# Side-chain substitutions in a minibinder against a WGR domain-containing protein

The target is a WGR domain-containing protein from the Rhizobium/Agrobacterium group, or possibly one domain of it: MLQEIPLTWKPIRNRSYAGMLGEHQLAYVLQHDGQRAWKWMVSGCNGTTRYDFQSADTLDEAKAAVQASVDRWFRQAGLLDGDMPF

The starting design is a 66-residue minibinder: SVEEELEKLERSRREIVNWLERMRKKILREGKDEELAMKKVRPIDDIMRVIARSSERKRKRILEAQ

Structure prediction before any mutation:
């Protein structure tokens, strides 16, 4: 069973990346022109179709936040090895 | 080729969906409380919806590139 979801990162445009599961985008990170913060989101994890971006200080932190959010989402679905840690 | 890209996309979709469906069936089969089991499968259904939307967008992009 999986310990974490095997996301890969694909550049889309300058300063933007798609978080991929296989050939499918689950997440998105970007830095708007003139902004230092990176925005990140995970598609549809709360049942909404709206863009609910969160902020991170760096690209690596945005990717890590996406990874943690996706892992939490799949763990709630029972798809990772072991129970939730709470 | 377009055909190769579409086949790769469909194979990836099928693998992920099959995994999700297997887990969905397991939760429903093992659930003694029907209401709780339905709450547990909702995150799986949400993930399936996201995969379906991602697959359709990528399919469209692949076809538009030819």

Two binder helices cover the site. Helix 1 runs from the target's polar E23 and H24 to its hydrophobic F74 and L79. Helix 2 passes over target A77, W73 and G44 and returns to H24 and E23. Below, residues belong to the binder unless assigned to the target. All structures and effects on binding come from computational prediction, not from laboratory tests.

## K40D/R42L

Problem: If K40D/R42L were adopted, would it be worth keeping?

Solution: No, predicted binding declines sharply. On helix 2, K40 only grazes target Q76 and A77, and R42 grazes target N46, yet the variant cannot be placed reliably. Such light contacts do not explain the loss. The starting design remains the running best.

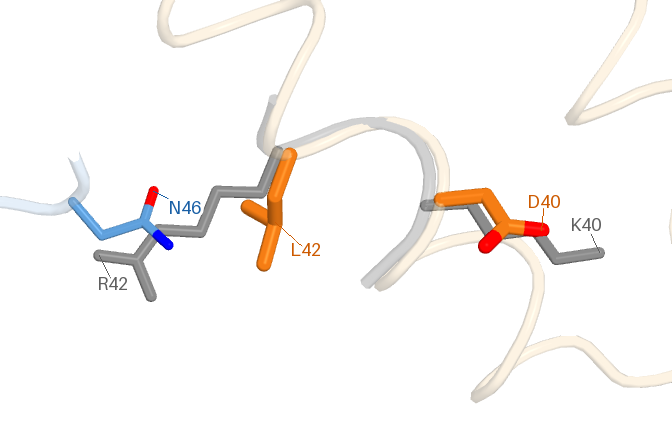
K40D/R42L is shown near target N46, with old side chains gray, new ones orange and target residues blue. These views use one predicted model apiece and draw its polar contacts as dashes; the text follows the consensus of the predictions, so the two can differ.

## R13G/D46E

Problem: Would R13G/D46E be a step backward?

Solution: Yes, modelled binding worsens. R13 packs against target H24 and hydrogen-bonds to it through its own backbone, while D46 rests on target W73. The new contacts are uncertain. Glycine may loosen helix 1, but the longer acid at position 46 could also contribute.

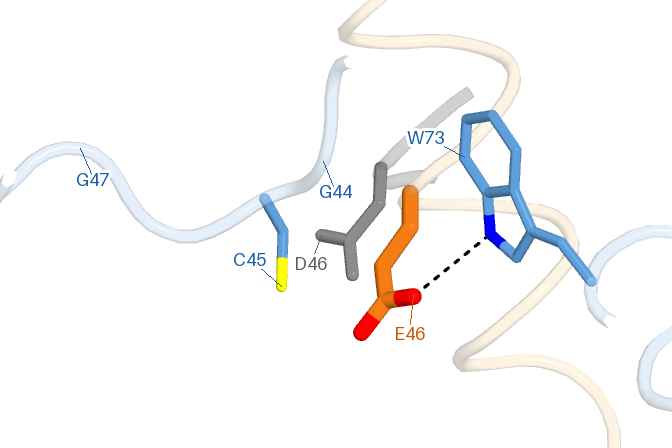
D46E is shown with target G44, C45, G47 and W73.

## V50N/R53T

Problem: Could V50N/R53T weaken the interaction?

Solution: Yes, it is predicted to weaken it greatly. V50 lies against target S43, G44 and W73, whereas R53 has no consistent partner. No dependable pose emerges for the variant. Polar asparagine probably suits the tryptophan ring poorly, and threonine may make the helix less stable.

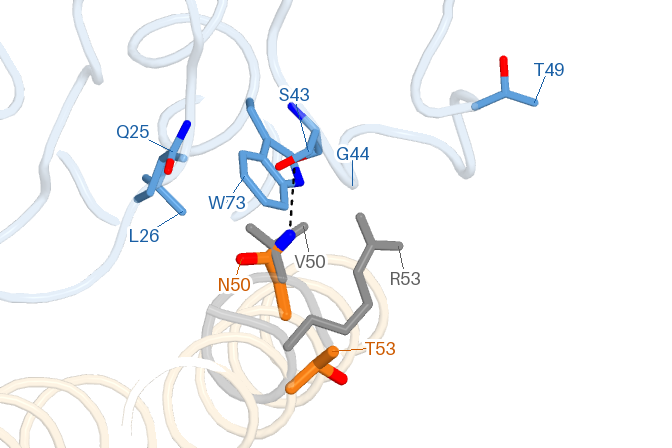
V50N/R53T is shown with target Q25, L26, S43, G44, T49 and W73.

## D46W/S54G

Problem: Does D46W/S54G compromise binding?

Solution: Yes, predicted binding is badly compromised, and the variant's placement is unclear. S54 sits against target H24 and hydrogen-bonds to the backbone of target Q25. Glycine removes its hydroxyl, while tryptophan at position 46 may crowd target W73. Either could be responsible.

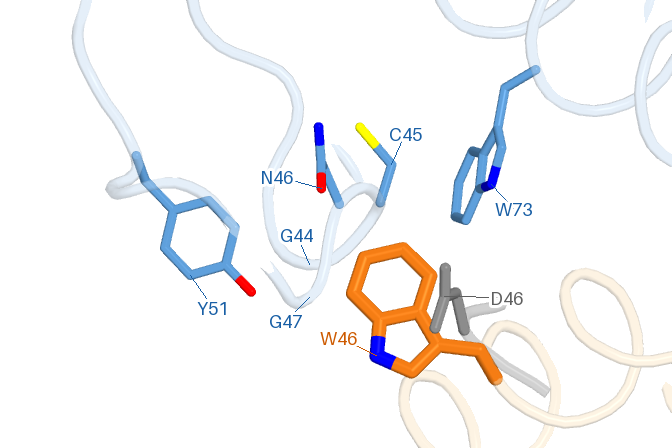
D46W is shown with target G44, N46, Y51 and W73.

## E15R

Problem: What is the expected affinity change for E15R?

Solution: An increase is expected, and this variant becomes the running best. On helix 1, E15 has no lasting target contact, but arginine reaches target P85. Elsewhere, K8 gains a salt bridge to target E23, and S55 a hydrogen bond to target H24. A long, positive side chain plausibly suits the target's acidic C-terminal tail.

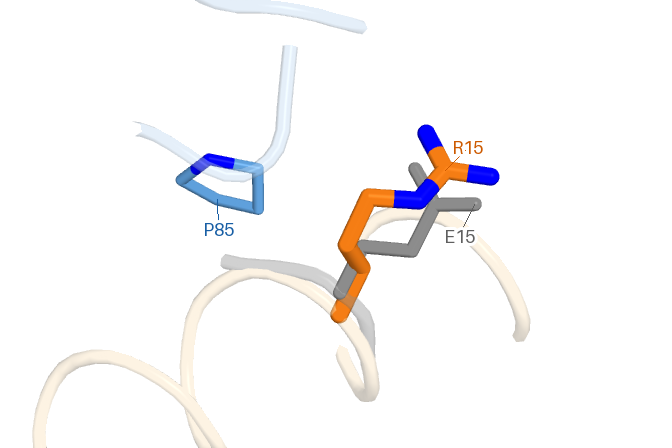
E15R is shown beside target P85.

## I16V/S54N

Problem: Does I16V/S54N enhance binding?

Solution: No, it greatly reduces computed binding and leaves the pose unresolved. I16 fits against target L21, H24 and F86, a space that valine may underfill. Asparagine may be too large to reproduce the hydrogen bond from S54 to the backbone of target Q25. The effects cannot be separated.

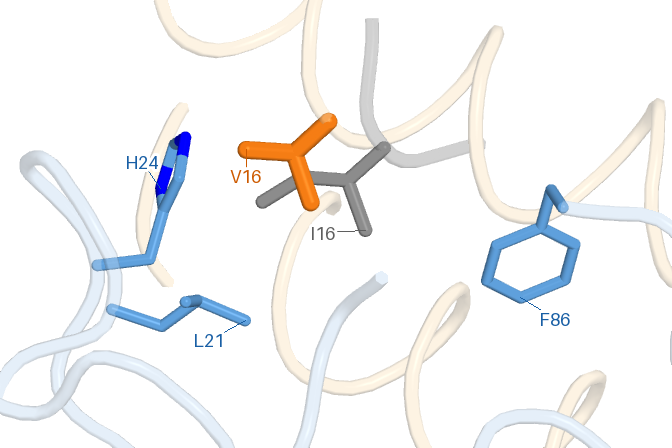
I16V is shown among target L21, H24 and F86.

## L9F

Problem: Would L9F be worth keeping for binding purposes?

Solution: No, predicted binding falls steeply. L9 only brushes target E23 and H24, and the phenylalanine variant has no trustworthy pose. A rigid ring may not fit beside this polar patch, though the contacts alone do not establish that.

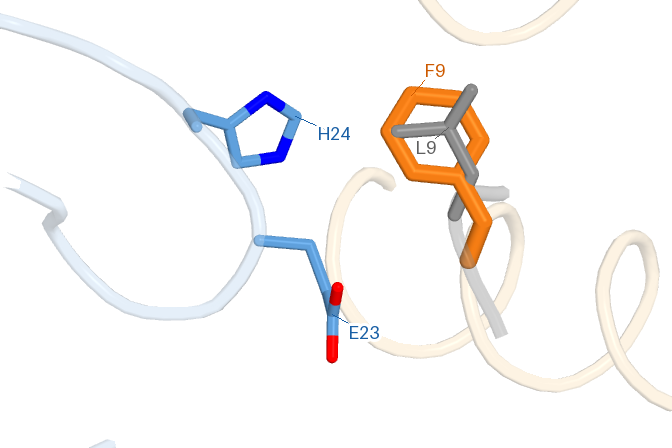
L9F is shown near target E23 and H24.

## M23K/D46Y

Problem: Would M23K/D46Y set this binder back?

Solution: No, it is a large predicted step forward, and both substitutions join E15R in the running best. K23 keeps methionine's contact with target L79, adds salt bridges to target D81 and D83, and hydrogen-bonds to the latter's backbone. Y46 keeps the contact with target W73 and hydrogen-bonds to the backbone of target G44. R15 and W19 also gain hydrogen bonds to the backbone of the target's tail.

Both new side chains combine a packing surface with a polar tip, which may explain the gain, but neither can be credited alone.

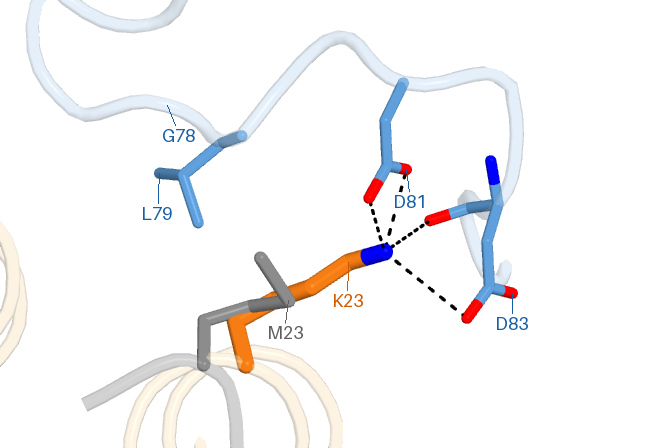
M23K is shown with target G78, L79, D81 and D83.

## V17T/Y46D

Problem: Could V17T/Y46D loosen the hold on the target?

Solution: Yes, the modelled interaction is much weaker. Position 17 has no regular partner before or after. D46 still meets target W73 but lacks tyrosine's contacts with target G44, and S12 and R13 lose hydrogen bonds to target E23 and H24, respectively. Removing tyrosine is the likelier cause, although V17T could disturb helix 1.

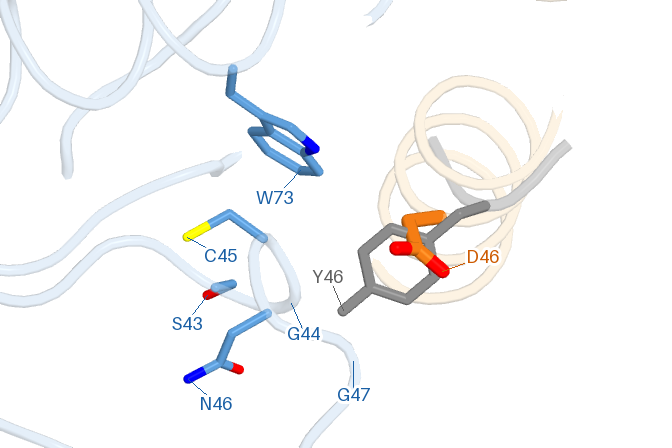
Y46D is shown with target S43 through G47 and W73.

## R15E/Y46D

Problem: Is binding compromised by R15E/Y46D?

Solution: Yes, severely, according to the prediction. E15 still touches target P85 but loses the hydrogen bond to its backbone, and D46 scarcely reaches target W73. This variant is the starting design plus M23K, so lysine alone appears insufficient to sustain the gains.

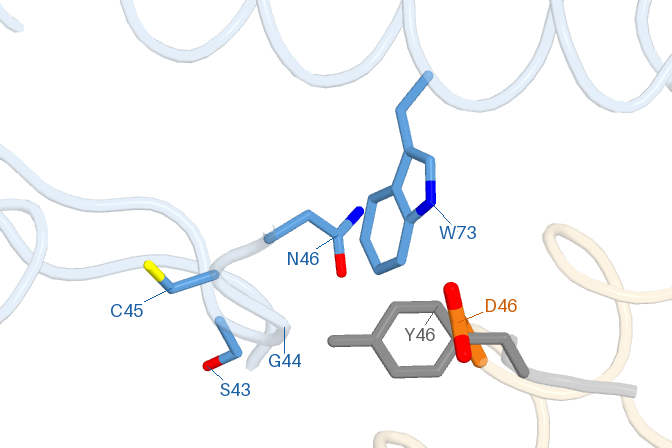
Y46D is shown with target S43 through N46 and W73.

## K23N/Y46D

Problem: How is affinity expected to change with K23N/Y46D?

Solution: A large decrease is expected. N23 stays against target L79 but forms no salt bridges to target D81 and D83, while D46 only skims target W73 and the loop around target G44. Every variant containing Y46D fares much worse, which points toward tyrosine's value without isolating it.

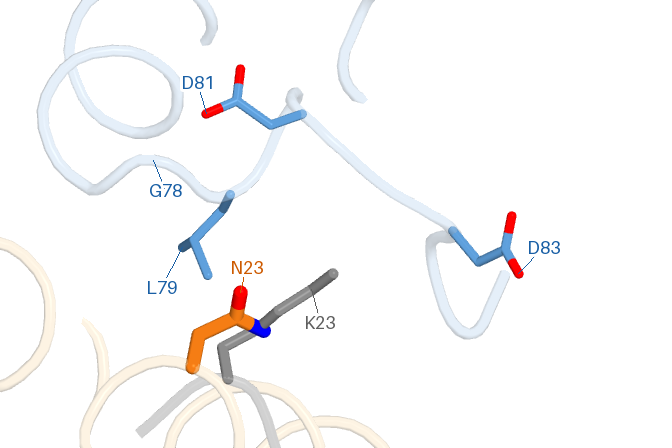
K23N is shown with target G78, L79, D81 and D83.

## S12E

Problem: Does S12E strengthen binding?

Solution: No, predicted binding drops heavily. S12 sits against target E23 and hydrogen-bonds to its backbone and to target H24. With glutamate, no convincing arrangement is found. Its longer side chain probably overshoots these close partners.

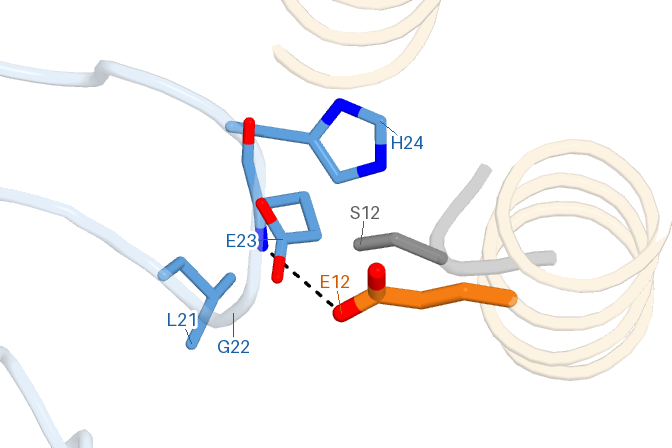
S12E is shown with target L21, G22, E23 and H24.

## S12D/K58R

Problem: If S12D/K58R were adopted, would it be worth retaining?

Solution: Yes, computed binding improves, and this becomes the running best. D12 preserves serine's hydrogen bonds and packs more broadly, across target G22, E23 and H24. Like lysine, R58 forms a salt bridge to target E23 and a hydrogen bond to its backbone, while lying near the like charge of target K10.

Elsewhere, K8 regains a salt bridge to target E23 and R15 reaches target F86, although R13 and R15 lose hydrogen bonds. The contrast with S12E suggests that length matters more than charge at position 12, but K58R may account for some or all of the gain.

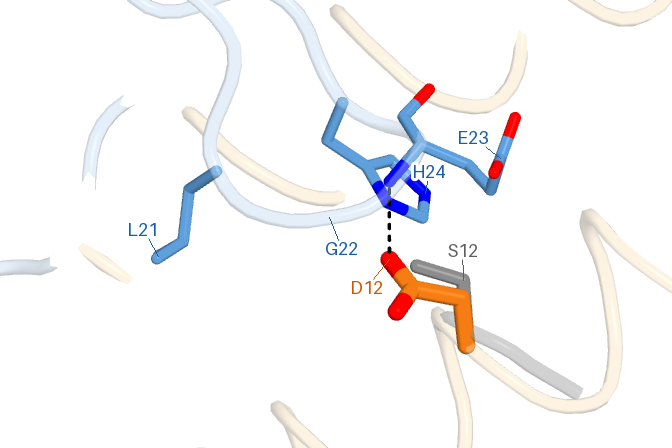
S12D is shown with target L21, G22, E23 and H24.

## I44Y

Problem: Would I44Y be a step backward?

Solution: Yes, predicted binding worsens greatly. I44 makes a hydrophobic contact with target L79, while the tyrosine variant cannot be positioned with confidence. Its larger, polar-tipped ring may crowd a spot suited to a compact aliphatic group.

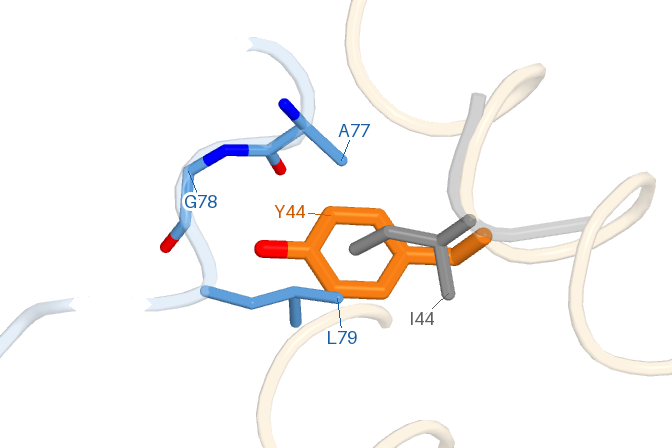
I44Y is overlaid on the earlier design's pose, with target A77, G78 and L79.

## L20F/Y46I

Problem: Could L20F/Y46I weaken the interaction?

Solution: Yes, a major weakening is predicted, with no reliable new contacts to inspect. In the running best, L20 meets target L79 and Y46 meets target W73. Phenylalanine may overfill the first site, or isoleucine may cover the second poorly.

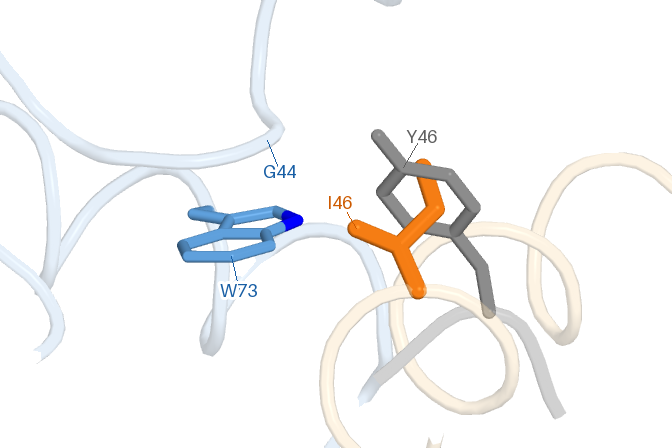
Y46I is shown with target G44 and W73.

## R22L

Problem: Does R22L compromise binding?

Solution: Yes, modelled binding is reduced. R22 forms a salt bridge to target D83, whereas leucine finds no stable partner. Neighbouring K23 also loses its packing and salt bridge with target D83, suggesting that these basic residues hold the tail together.

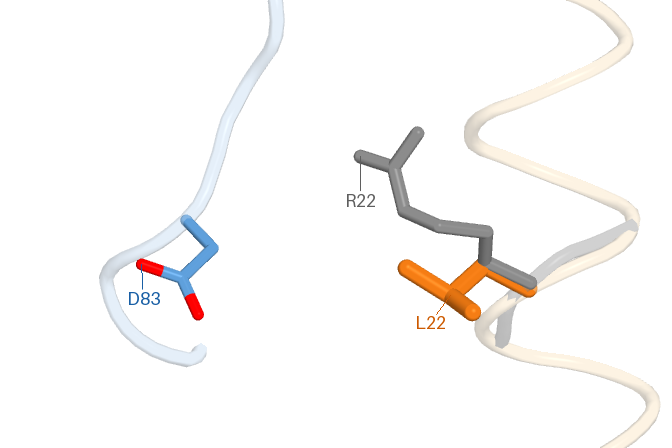
R22L is shown near target D83.

## R15E

Problem: What affinity change is expected for R15E?

Solution: A large decrease is expected. R15 lies against target P85 and F86, and with glutamate the binding geometry becomes uncertain. This single substitution agrees with E15R: arginine is favored, probably for both its reach and its charge.

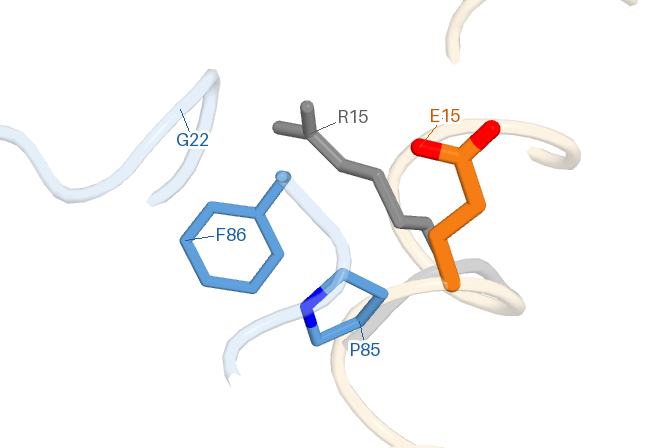
R15E is shown with target G22, P85 and F86.

## I51V

Problem: Does I51V enhance binding?

Solution: No, it reduces predicted binding. Both side chains touch target H24, so the contacts do not explain the difference. The smaller valine may simply pack less snugly.

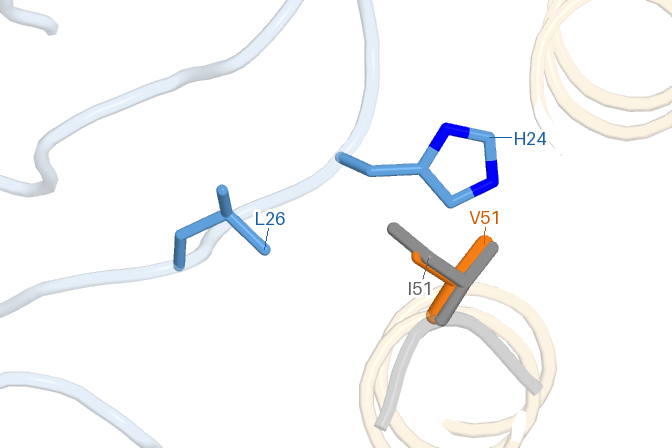
I51V is shown with target H24 and L26.

## The design carrying S12D/E15R/M23K/D46Y/K58R

The overall best is the variant obtained with S12D/K58R: SVEEELEKLERDRRRIVNWLERKRKKILREGKDEELAMKKVRPIDYIMRVIARSSERRRKRILEAQ

It is predicted to bind far better than the starting design, and its interface is modelled with confidence.

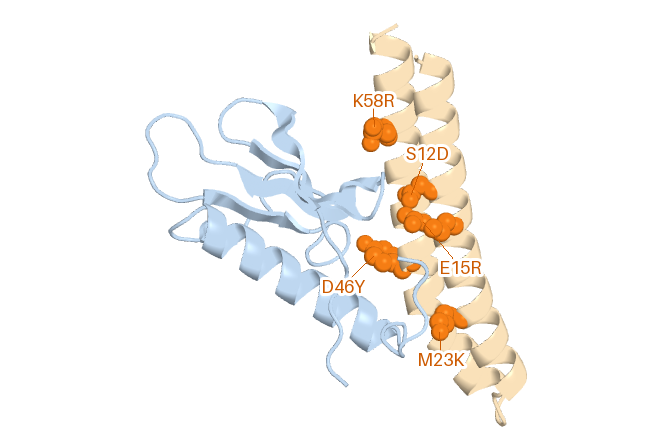
The whole final complex is shown with the target pale blue, the binder pale orange and side chains that differ from the start as orange spheres.

## What this target wants from a binder

Along the target's acidic tail, the predictions favor long, basic side chains on helix 1. R15 packs against target P85 and F86, R22 pairs with target D83, and K23 with target D81 and D83. An acid at position 15 or leucine at position 22 is disfavored.

In the centre, the favored design keeps I16, W19, L20, I44, I47 and V50 against the hydrophobic surface formed by target L21, W73, F74, L79 and F86. Tyrosine appears to suit position 46, although it is never tested alone, and the tryptophan variant gives no support for aromatic bulk in general.

Around target E23, H24 and Q25, the predictions favor short polar side chains, with aspartate or serine at position 12 and serine at 54, alongside I51 and basic residues at 8 and 58. They disfavor the added bulk of L9F, S12E and I44Y, as well as the trimming of I51V. Even lightly engaged residues deserve care, as the large predicted loss with K40D/R42L shows.